A glutamate in a loop of bacterial ketosteroid isomerase, flanked by a methionine and two glycines, marked the site addressed by an antibody Fv. Both the structures and the effects on binding described here were computed, not measured.

Target sequence: MTNLEKSTTLLKQAYAAFNARDMEGALSTMHADVEWPNGMEGGTVHGHEGVREYWTRQWGMINPHVGPVSFELDSSGSVVVGVHQVVRDLSGKILLDRMVQHVYSVKEGLIQSMTIRD

Starting design: VH: QVQLQQSGPRLVRPSQTLSLTCAISGDSISNKHVNWSWIRQSPSRGLEWLGRTYYQSSWKDDYAVSVKSRITVNPDTSRNQFTLQLNSVTPEDTALYYCARMVYDYSRKTTLKEYWGQGTLVTVSS VL: QSALTQPASVSGSPGQSITISCTGTSSDVVLIGFVSWYQQHPDKAPKVLLYDVSKRPSGVSSRFSGSKSGNTASLTISGLQAEDQADYHCSSWLLDGYRVFGGGTKLTVL

Here is the predicted structure of the unmutated complex.
């Protein structure tokens, strides 16, 4: 059973690494066979190479920031994170500013999958 | 070789439901690296993406805002096919309809390709 | 009214290079880095030429290349051939997951 406190620490580390553009730091929070959403085209990318390729492309086009504001377990044991998402273009113009939910499956102290909700 | 074979009526009356089928050979509808889409084309609007269905742990769908209230795309795993249903059609729904297998997971080292059906011209007229 | 704007037509002579533009509007968030290009001959389904701006699926000639600058993606066809006479469409996403096509460009080879 995943300890919510341990999962919260892991996920805060993942968000901090992403916002800092620390690719390897973010990937170190994930299983080698992680399933990660392509929030731009839909569908998922698979594994560290899939995430690396997707984020490299994304960071070349937009400047997203994802701020976690809440962490809860749902009835299935997934971790539901309330996220303040701000997406800017590369010149700094705000393209999107909203609240979303990220739903994580955390297995053996690493991220196994994420789904964007709302 | 993947092939998408379309079938369905060429004439539909206004207010009825347009129903088209896309049968898949050479791949499984449950392929988690692709999505199954419907696109239509008319002289006045060009190509219009209508929606898709795909399998990733569960069946998911996305629909274009312009048709979201009227459209359903249904997978049929037993027949390895998917359908388009567009309710309450008007003459503005007259178009050449395509189904397609589209790739959205290019992170894998794969030879996955995009395939389109042959097209079905549907006329909505009374 | 499409979120992606293409010129209606372009022409060129055999052996020339031509470029077709695809520009996102400022009123919609269009992700130019995810642009795909399609070739469509008369009475045929569209065929993908490029995805993610510049990536070529296997089997597509290296005469087709893609680039982007700012909010504009470009398809370049080098060594123009008579068989390149077709309609060309760009496609990408709106930020909320919906896909859009440009209005299309008719290429005439003179």
């Amino acid at each position: 059973m995943t300890n919510l406190e341990k999962s919260t620490t892991l996920l805060k580390q993942a968000y901090a690494a992403f916002n800092a553009r620390d690719m390897e730091g973010a990937l170190s929070t994930m299983h080698a066979d992680v399933e990660w959403p392509n929030g731009m085209e839909g569908g998922t990318v698979h594994g560290h190479e899939g995430v690396r390729e997707y984020w490299t492309r994304q960071w070349g086009m937009i400047n997203p920031h994802v701020g976690p504001v809440s962490f809860e377990l749902d009835s299935s044991g997934s971790v539901v994170v309330g996220v303040h998402q701000v997406v800017r273009d590369l010149s700094g113009k705000i393209l999107l500013d909203r609240m979303v939910q990220h739903v994580y499956s955390v297995k053996e102290g690493l991220i196994q999958s994420m789904t964007i909700r709302d | 070789q993947v092939q998408l074979q379309q079938s369905g009526p060429r004439l539909v009356r206004p207010s009825q439901t347009l129903s088209l089928t896309c049968a898949i050979s050479g791949d499984s509808i449950s392929n988690k690296h692709v999505n199954w889409s419907w696109i239509r084309q008319s002289p006045s609007r060009g190509l219009e993406w209508l929606g898709r269905t795909y399998y990733q742990s569960s069946w998911k769908d996305d629909y274009a805002v312009s048709v979201k209230s009227r459209i359903t795309v249904n997978p049929d795993t037993s027949r390895n096919q998917f359908t388009l249903q567009l309710n309450s059609v008007t003459p503005e729904d007259t178009a050449l309809y395509y189904c397609a297998r589209m790739v959205y997971d290019y992170s894998r080292k794969t030879t996955l390709k995009e395939y389109w059906g042959q097209g079905t011209l549907v006329t909505v007229s009374s | 009214q499409s979120a992606l704007t293409q010129p209606a037509s372009v022409s060129g002579s055999p052996g020339q290079s031509i470029t077709i533009s695809c520009t996102g509007t400022s009123s919609d968030v269009v992700l130019i880095g995810f642009v795909s290009w399609y070739q469509q001959h008369p009475d045929k389904a569209p065929k993908v030429l490029l995805y993610d701006v510049s990536k070529r699926p296997s089997g597509v000639s290296s005469r087709f290349s893609g680039s982007k600058s700012g909010n504009t993606a470009s398809l370049t066809i080098s060594g123009l051939q008579a068989e390149d006479q077709a309609d060309y469409h760009c496609s990408s996403w709106l930020l909320d997951g919906y896909r859009v096509f440009g209005g299309g460009t008719k290429l005439t080879v003179l």

Binder residues are labelled heavy or light, and all others belong to the target. Numbering is sequential along each chain.

## Heavy Y106F and light L95F

In the starting design, heavy Tyr106 had no stable target contact, while light Leu95 rested against Leu96. Changing both to phenylalanine was predicted to hurt binding. No reliable complex emerged, so neither swap could be singled out.

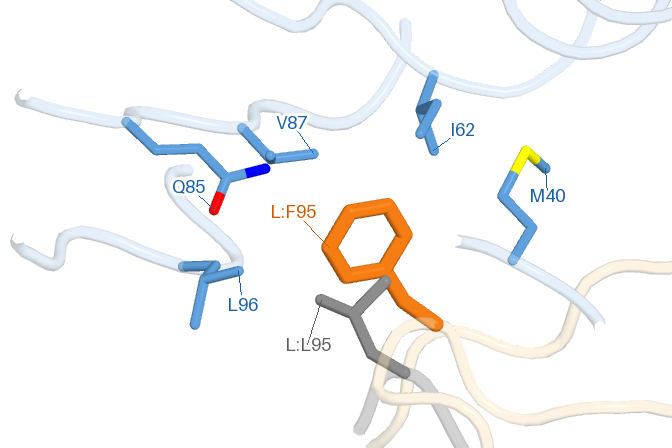
Light L95F is shown near Val87 and Leu96, with the old side chain gray, the new one orange and target residues blue. Dashes in these pictures mark polar contacts in a single prediction; the text follows the consensus of the predictions, so the two can differ.

## Light L31W

Light Leu31, in CDR-L1, lay against Met40. With tryptophan in its place, predicted binding appeared diminished. The binder could not be placed with confidence, possibly because the indole was too bulky for this spot.

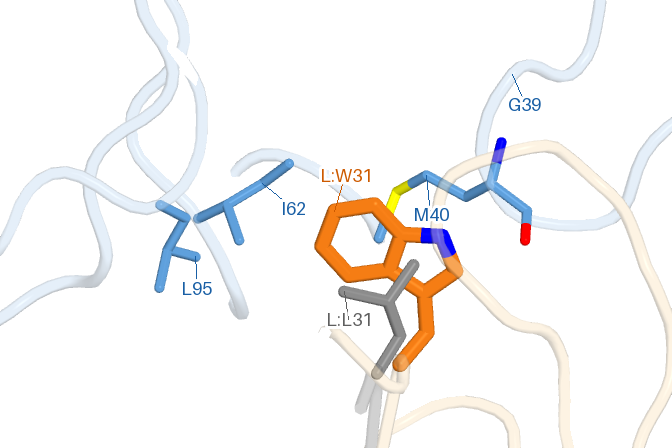
Light L31W is shown with target Met40, Ile62 and Leu95.

## Light F34Y

Light Phe34 touched Met40, Glu41, Arg57 and Met61. With tyrosine swapped in, the mutant was predicted to bind much like the current lead, still the starting design. The ring kept those partners, suggesting that the hydroxyl was tolerated but added little. The swap was not kept.

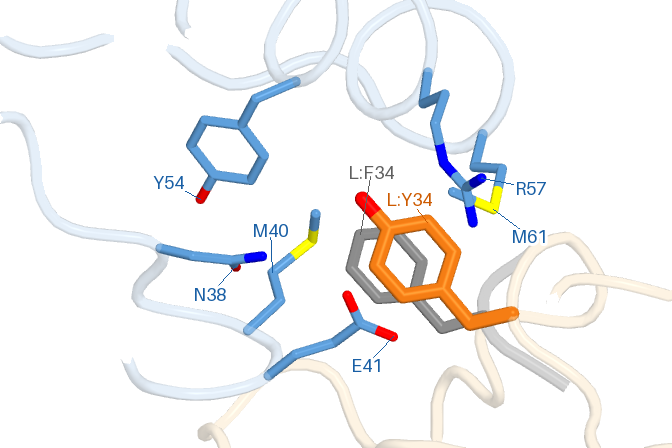
Light F34Y is shown among target Met40, Glu41, Arg57 and Met61.

## Heavy K32S and R108Q

Heavy Lys32 formed a salt bridge with Glu35, and heavy Arg108 hydrogen-bonded to His46. With serine and glutamine in their places, computed affinity was lower than the current lead's. The binding geometry was uncertain. Removing two positive charges may have weakened attraction to this acidic site.

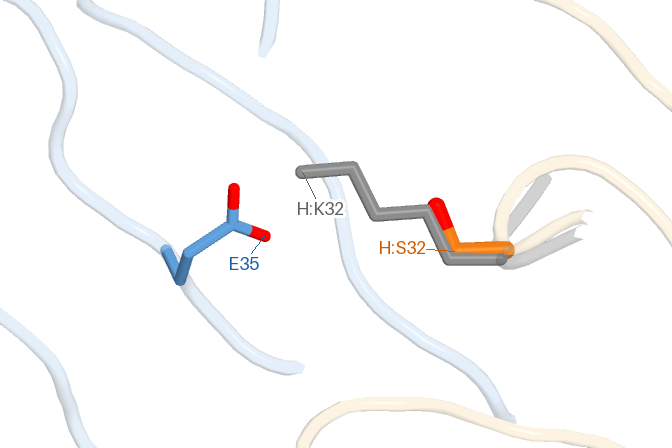
Heavy K32S is shown near target Glu35, with the mutant laid onto the earlier design's pose.

## Heavy Q56R and Y104N

Heavy Gln56 lay against Gly43 and Thr44, and heavy Tyr104 covered Gly42 and Gly43. Bearing arginine and asparagine there, the binder was predicted to bind less strongly. No dependable structure showed why, although both swaps altered residues facing the same target strand.

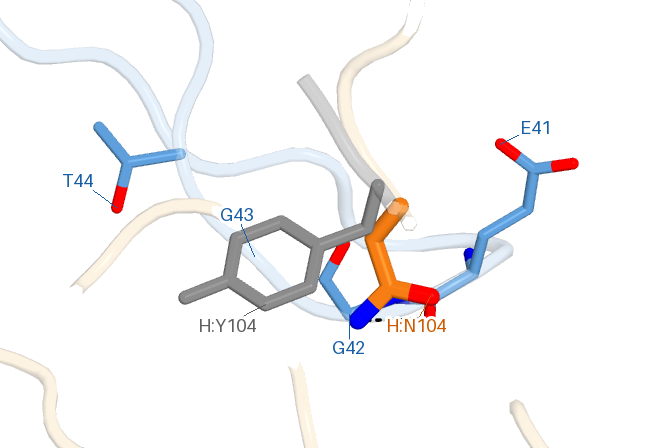
Heavy Y104N is shown beside target Glu41 through Thr44.

## Heavy H33Y and Y104T

Heavy His33, in CDR-H1, lacked a persistent contact, and heavy Tyr104, in CDR-H3, lay over the glycine pair. With tyrosine and threonine respectively, the mutant looked like a far better binder in the predictions and became the current lead.

Heavy Tyr33 hydrogen-bonded to Glu35 and His46 and leaned on Thr44. Heavy Thr104 contacted Glu41 through Gly43, and its backbone bonded to Asn38. Heavy Lys32, Asn35 and Arg52 gained hydrogen bonds to the target backbone, while heavy Arg108 lost its bond to His46. The longer tyrosine probably bridged polar groups that histidine reached poorly, and the compact threonine may have let the strand settle closer.

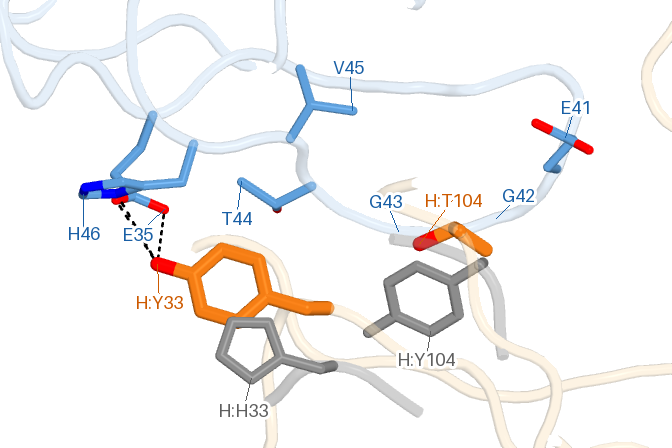
Heavy H33Y and Y104T are shown with target Glu35 and Glu41 through His46.

## Heavy V103D

Heavy Val103, in CDR-H3, made no lasting contact with the target. Aspartate there was predicted to help binding and was carried forward. It had no steady partner either, but heavy Tyr33 gained contact with Val45, while heavy Arg52 lost bonds to the Gly39 and Met40 backbone. These shifts did not clearly explain the gain, which may have involved loop shape.

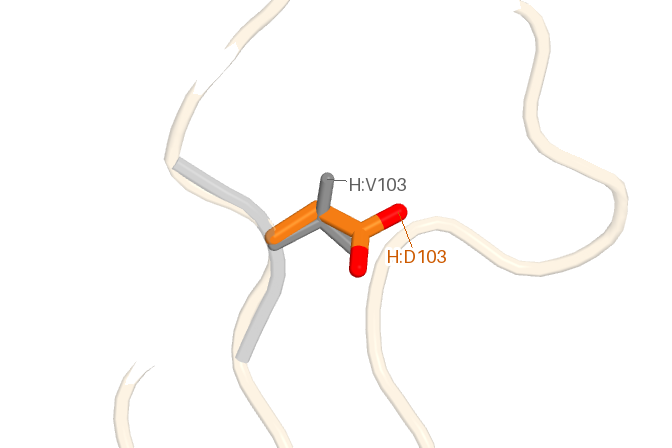
Heavy V103D is shown, with no target residue near enough to draw.

## Heavy V34T and light G97L

Heavy Val34 only grazed Gly42, as light Gly97 did Met40. In the presence of threonine and leucine respectively, predicted binding appeared unaffected, and neither was retained. The threonine brushed Gly42 and Gly43 and the leucine found no regular partner, so both positions seemed peripheral.

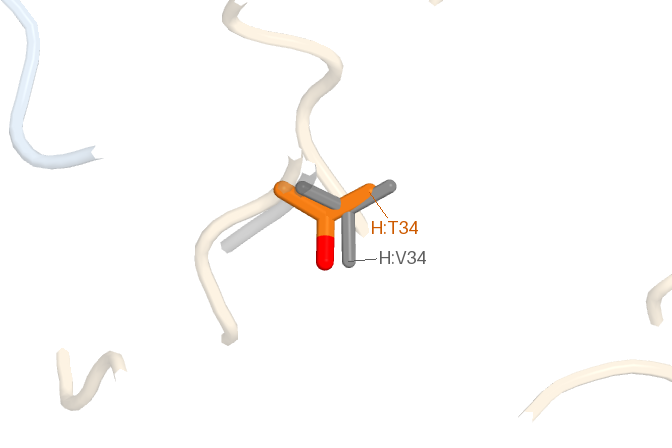
Heavy V34T is shown, with no target residue in drawing range.

## Light L94T

Light Leu94, in CDR-L3, had no consistent target contact. With threonine swapped in, the mutant ended up level with the current lead in predicted binding and was set aside. Threonine did not engage the target either, which probably made its polarity unimportant.

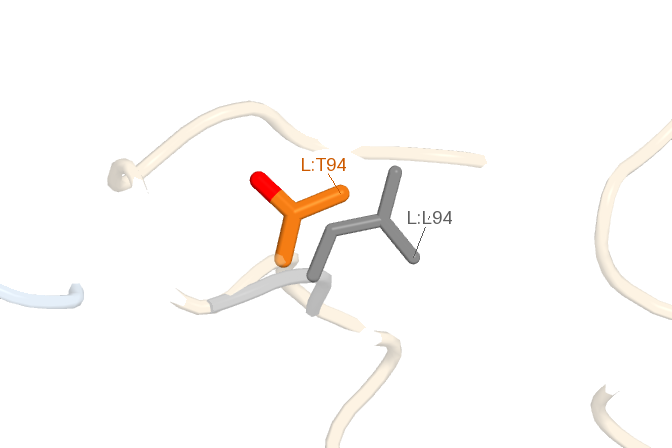
Light L94T is shown without target residues, none being close enough.

## Heavy Y33H

This swap restored histidine where heavy Tyr33 bonded to Glu35 and His46 and touched Thr44 and Val45. Computed affinity was lower, so tyrosine stayed. Histidine kept the Glu35 bond but lost the His46 bond and the Val45 contact, and heavy Lys32 lost its salt bridge. The reversion isolated a contribution from tyrosine, probably its ability to span both polar partners.

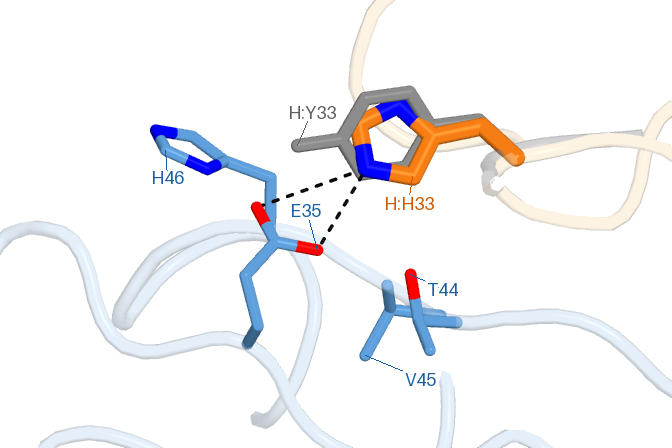
Heavy Y33H is shown with target Glu35, Thr44, Val45 and His46.

## Heavy M102R and light F34L

Heavy Met102 had no stable partner, while light Phe34 rested on Met40, Arg57 and Met61. Bearing arginine and leucine respectively, the binder was predicted to bind more strongly and became the current lead.

Heavy Arg102 formed a salt bridge with Glu41. Light Leu34 gave up Arg57 but kept both methionines, natural partners for an aliphatic side chain. Pairing the glutamate's charge was a plausible source of the gain, although neither swap was tested alone.

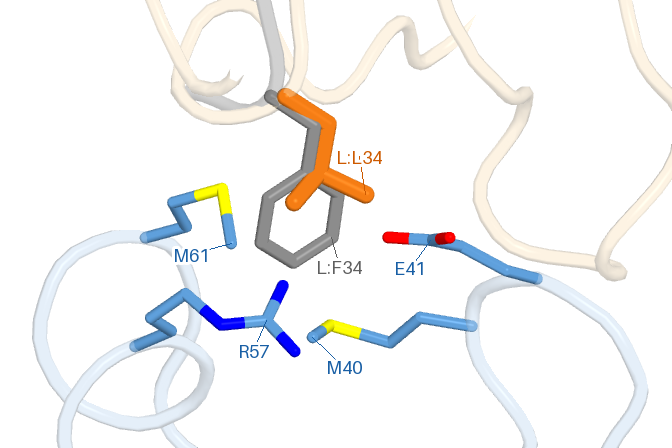
Light F34L is shown with target Met40, Glu41, Arg57 and Met61.

## Light W93P

Light Trp93, in CDR-L3, lay against Glu41. The proline mutant looked neither better nor worse in predicted binding and was not adopted. Proline scarcely reached Met40 and Glu41, but light Arg99 gained a salt bridge to Glu41, perhaps offsetting the lost ring.

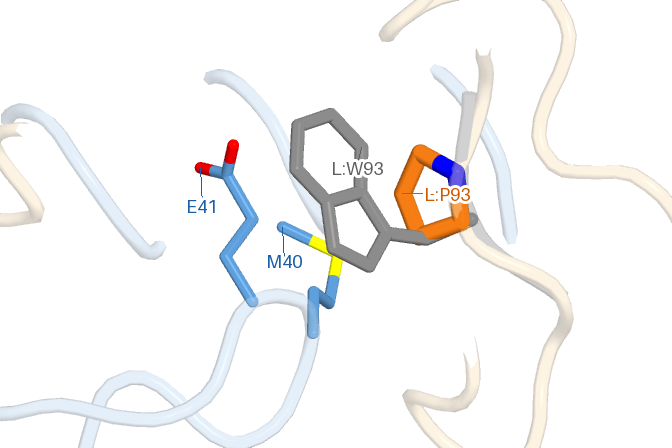
Light W93P is shown beside target Met40 and Glu41.

## Heavy Q56S and D105K

Heavy Gln56 touched Pro37 and Thr115 and bonded to Thr44 and the Gly43 backbone. Heavy Asp105 touched Val45 and bonded to the His46 backbone. Replacing them with serine and lysine was predicted to hurt binding severely.

Serine kept only the Thr44 bond, and lysine merely skimmed His46. Serine was probably too short to match glutamine's reach, while the lysine side chain could not accept a hydrogen bond as aspartate could.

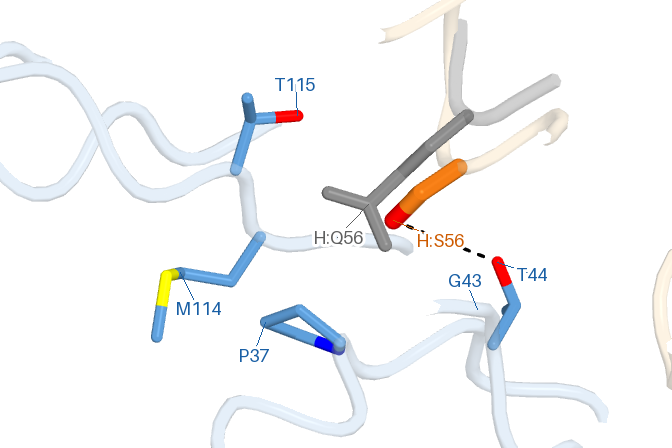
Heavy Q56S is shown with target Pro37, Gly43, Thr44 and Thr115.

## Heavy N35D and Y54F

Heavy Asn35 bonded to the backbone of Glu41 and Gly42, and heavy Tyr54 covered Gly42 and Gly43. With aspartate and phenylalanine present, modelled binding appeared unaffected, and the current lead stood.

Aspartate hardly touched Glu41, phenylalanine retained Gly43, and heavy Tyr33 lost its hydrogen bonds. New bonds to Glu41 from heavy Arg102 and light Trp93 may have compensated.

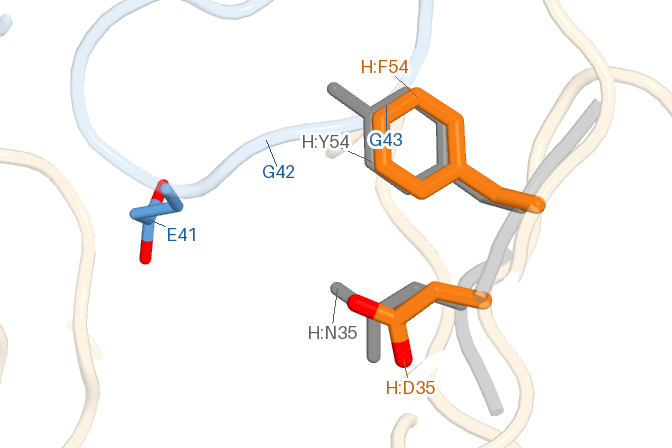
Heavy N35D and Y54F are shown with target Glu41, Gly42 and Gly43.

## Heavy N35K and R52F

Heavy Asn35 and Arg52 both bonded to the Glu41 backbone and also engaged Gly42. With lysine and phenylalanine swapped in, the mutant ended up a far weaker predicted binder. Lysine kept a bond to Glu41 only, and phenylalanine had no sustained contact. Losing arginine's hydrogen-bond donors was a likely cost, though the longer lysine may also have fitted poorly.

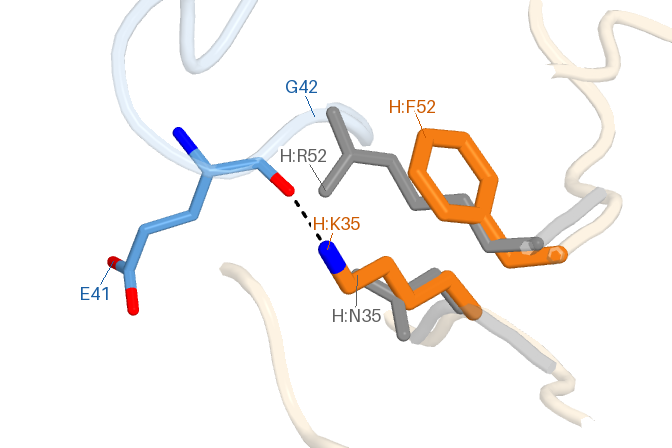
Heavy N35K and R52F are shown with target Glu41 and Gly42.

## Heavy D105K and light W93P

Heavy Asp105 held Val45 and the His46 backbone, and light Trp93 touched Glu41. With lysine and proline respectively, computed affinity was lower than the current lead's. Lysine lay against His46 without the hydrogen bond, and proline again made only glancing contact. Since light W93P alone had been neutral, the loss pointed to heavy D105K, probably through that missing bond.

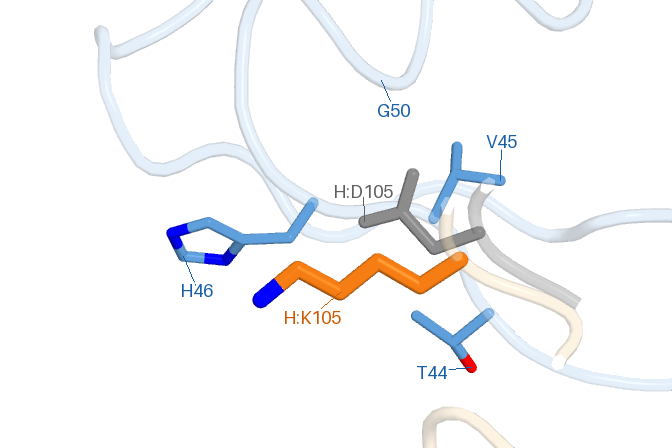
Heavy D105K is shown with target Thr44, Val45, His46 and Gly50.

## The resulting design and the site's preferences

The best design carried heavy H33Y, M102R, V103D and Y104T with light F34L. It was predicted to bind far better than the start, with a confidently modelled interface.

Final design: VH: QVQLQQSGPRLVRPSQTLSLTCAISGDSISNKYVNWSWIRQSPSRGLEWLGRTYYQSSWKDDYAVSVKSRITVNPDTSRNQFTLQLNSVTPEDTALYYCARRDTDYSRKTTLKEYWGQGTLVTVSS VL: QSALTQPASVSGSPGQSITISCTGTSSDVVLIGLVSWYQQHPDKAPKVLLYDVSKRPSGVSSRFSGSKSGNTASLTISGLQAEDQADYHCSSWLLDGYRVFGGGTKLTVL

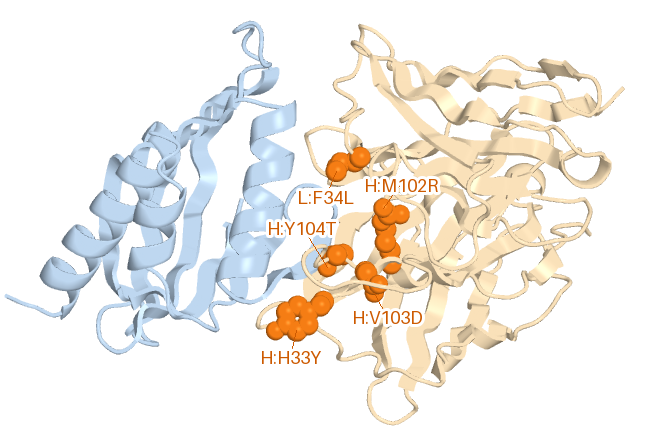
The final complex is shown with the target pale blue, the binder pale orange and side chains that differ from the start as orange spheres.

The predictions favored a heavy chain that hydrogen-bonded along Glu41 to His46, largely through the target backbone. The clearest preferences were tyrosine at heavy 33, spanning Glu35 and His46, and aspartate at heavy 105, bonding to the His46 backbone. Aspartate at heavy 103 helped without direct contact. Paired swaps supported, less directly, arginine at heavy 102 opposite Glu41, compact threonine at heavy 104, and long polar side chains at heavy 32 (lysine), 52 (arginine) and 56 (glutamine). The light chain covered the hydrophobic patch of Met40, Met61, Ile62 and Val87 with leucines at light 31, 34 and 95.

The predictions disfavored histidine at heavy 33, lysine at heavy 105 and tryptophan at light 31. The largest predicted losses came from paired swaps that removed hydrogen bonds to the target backbone without supplying replacements.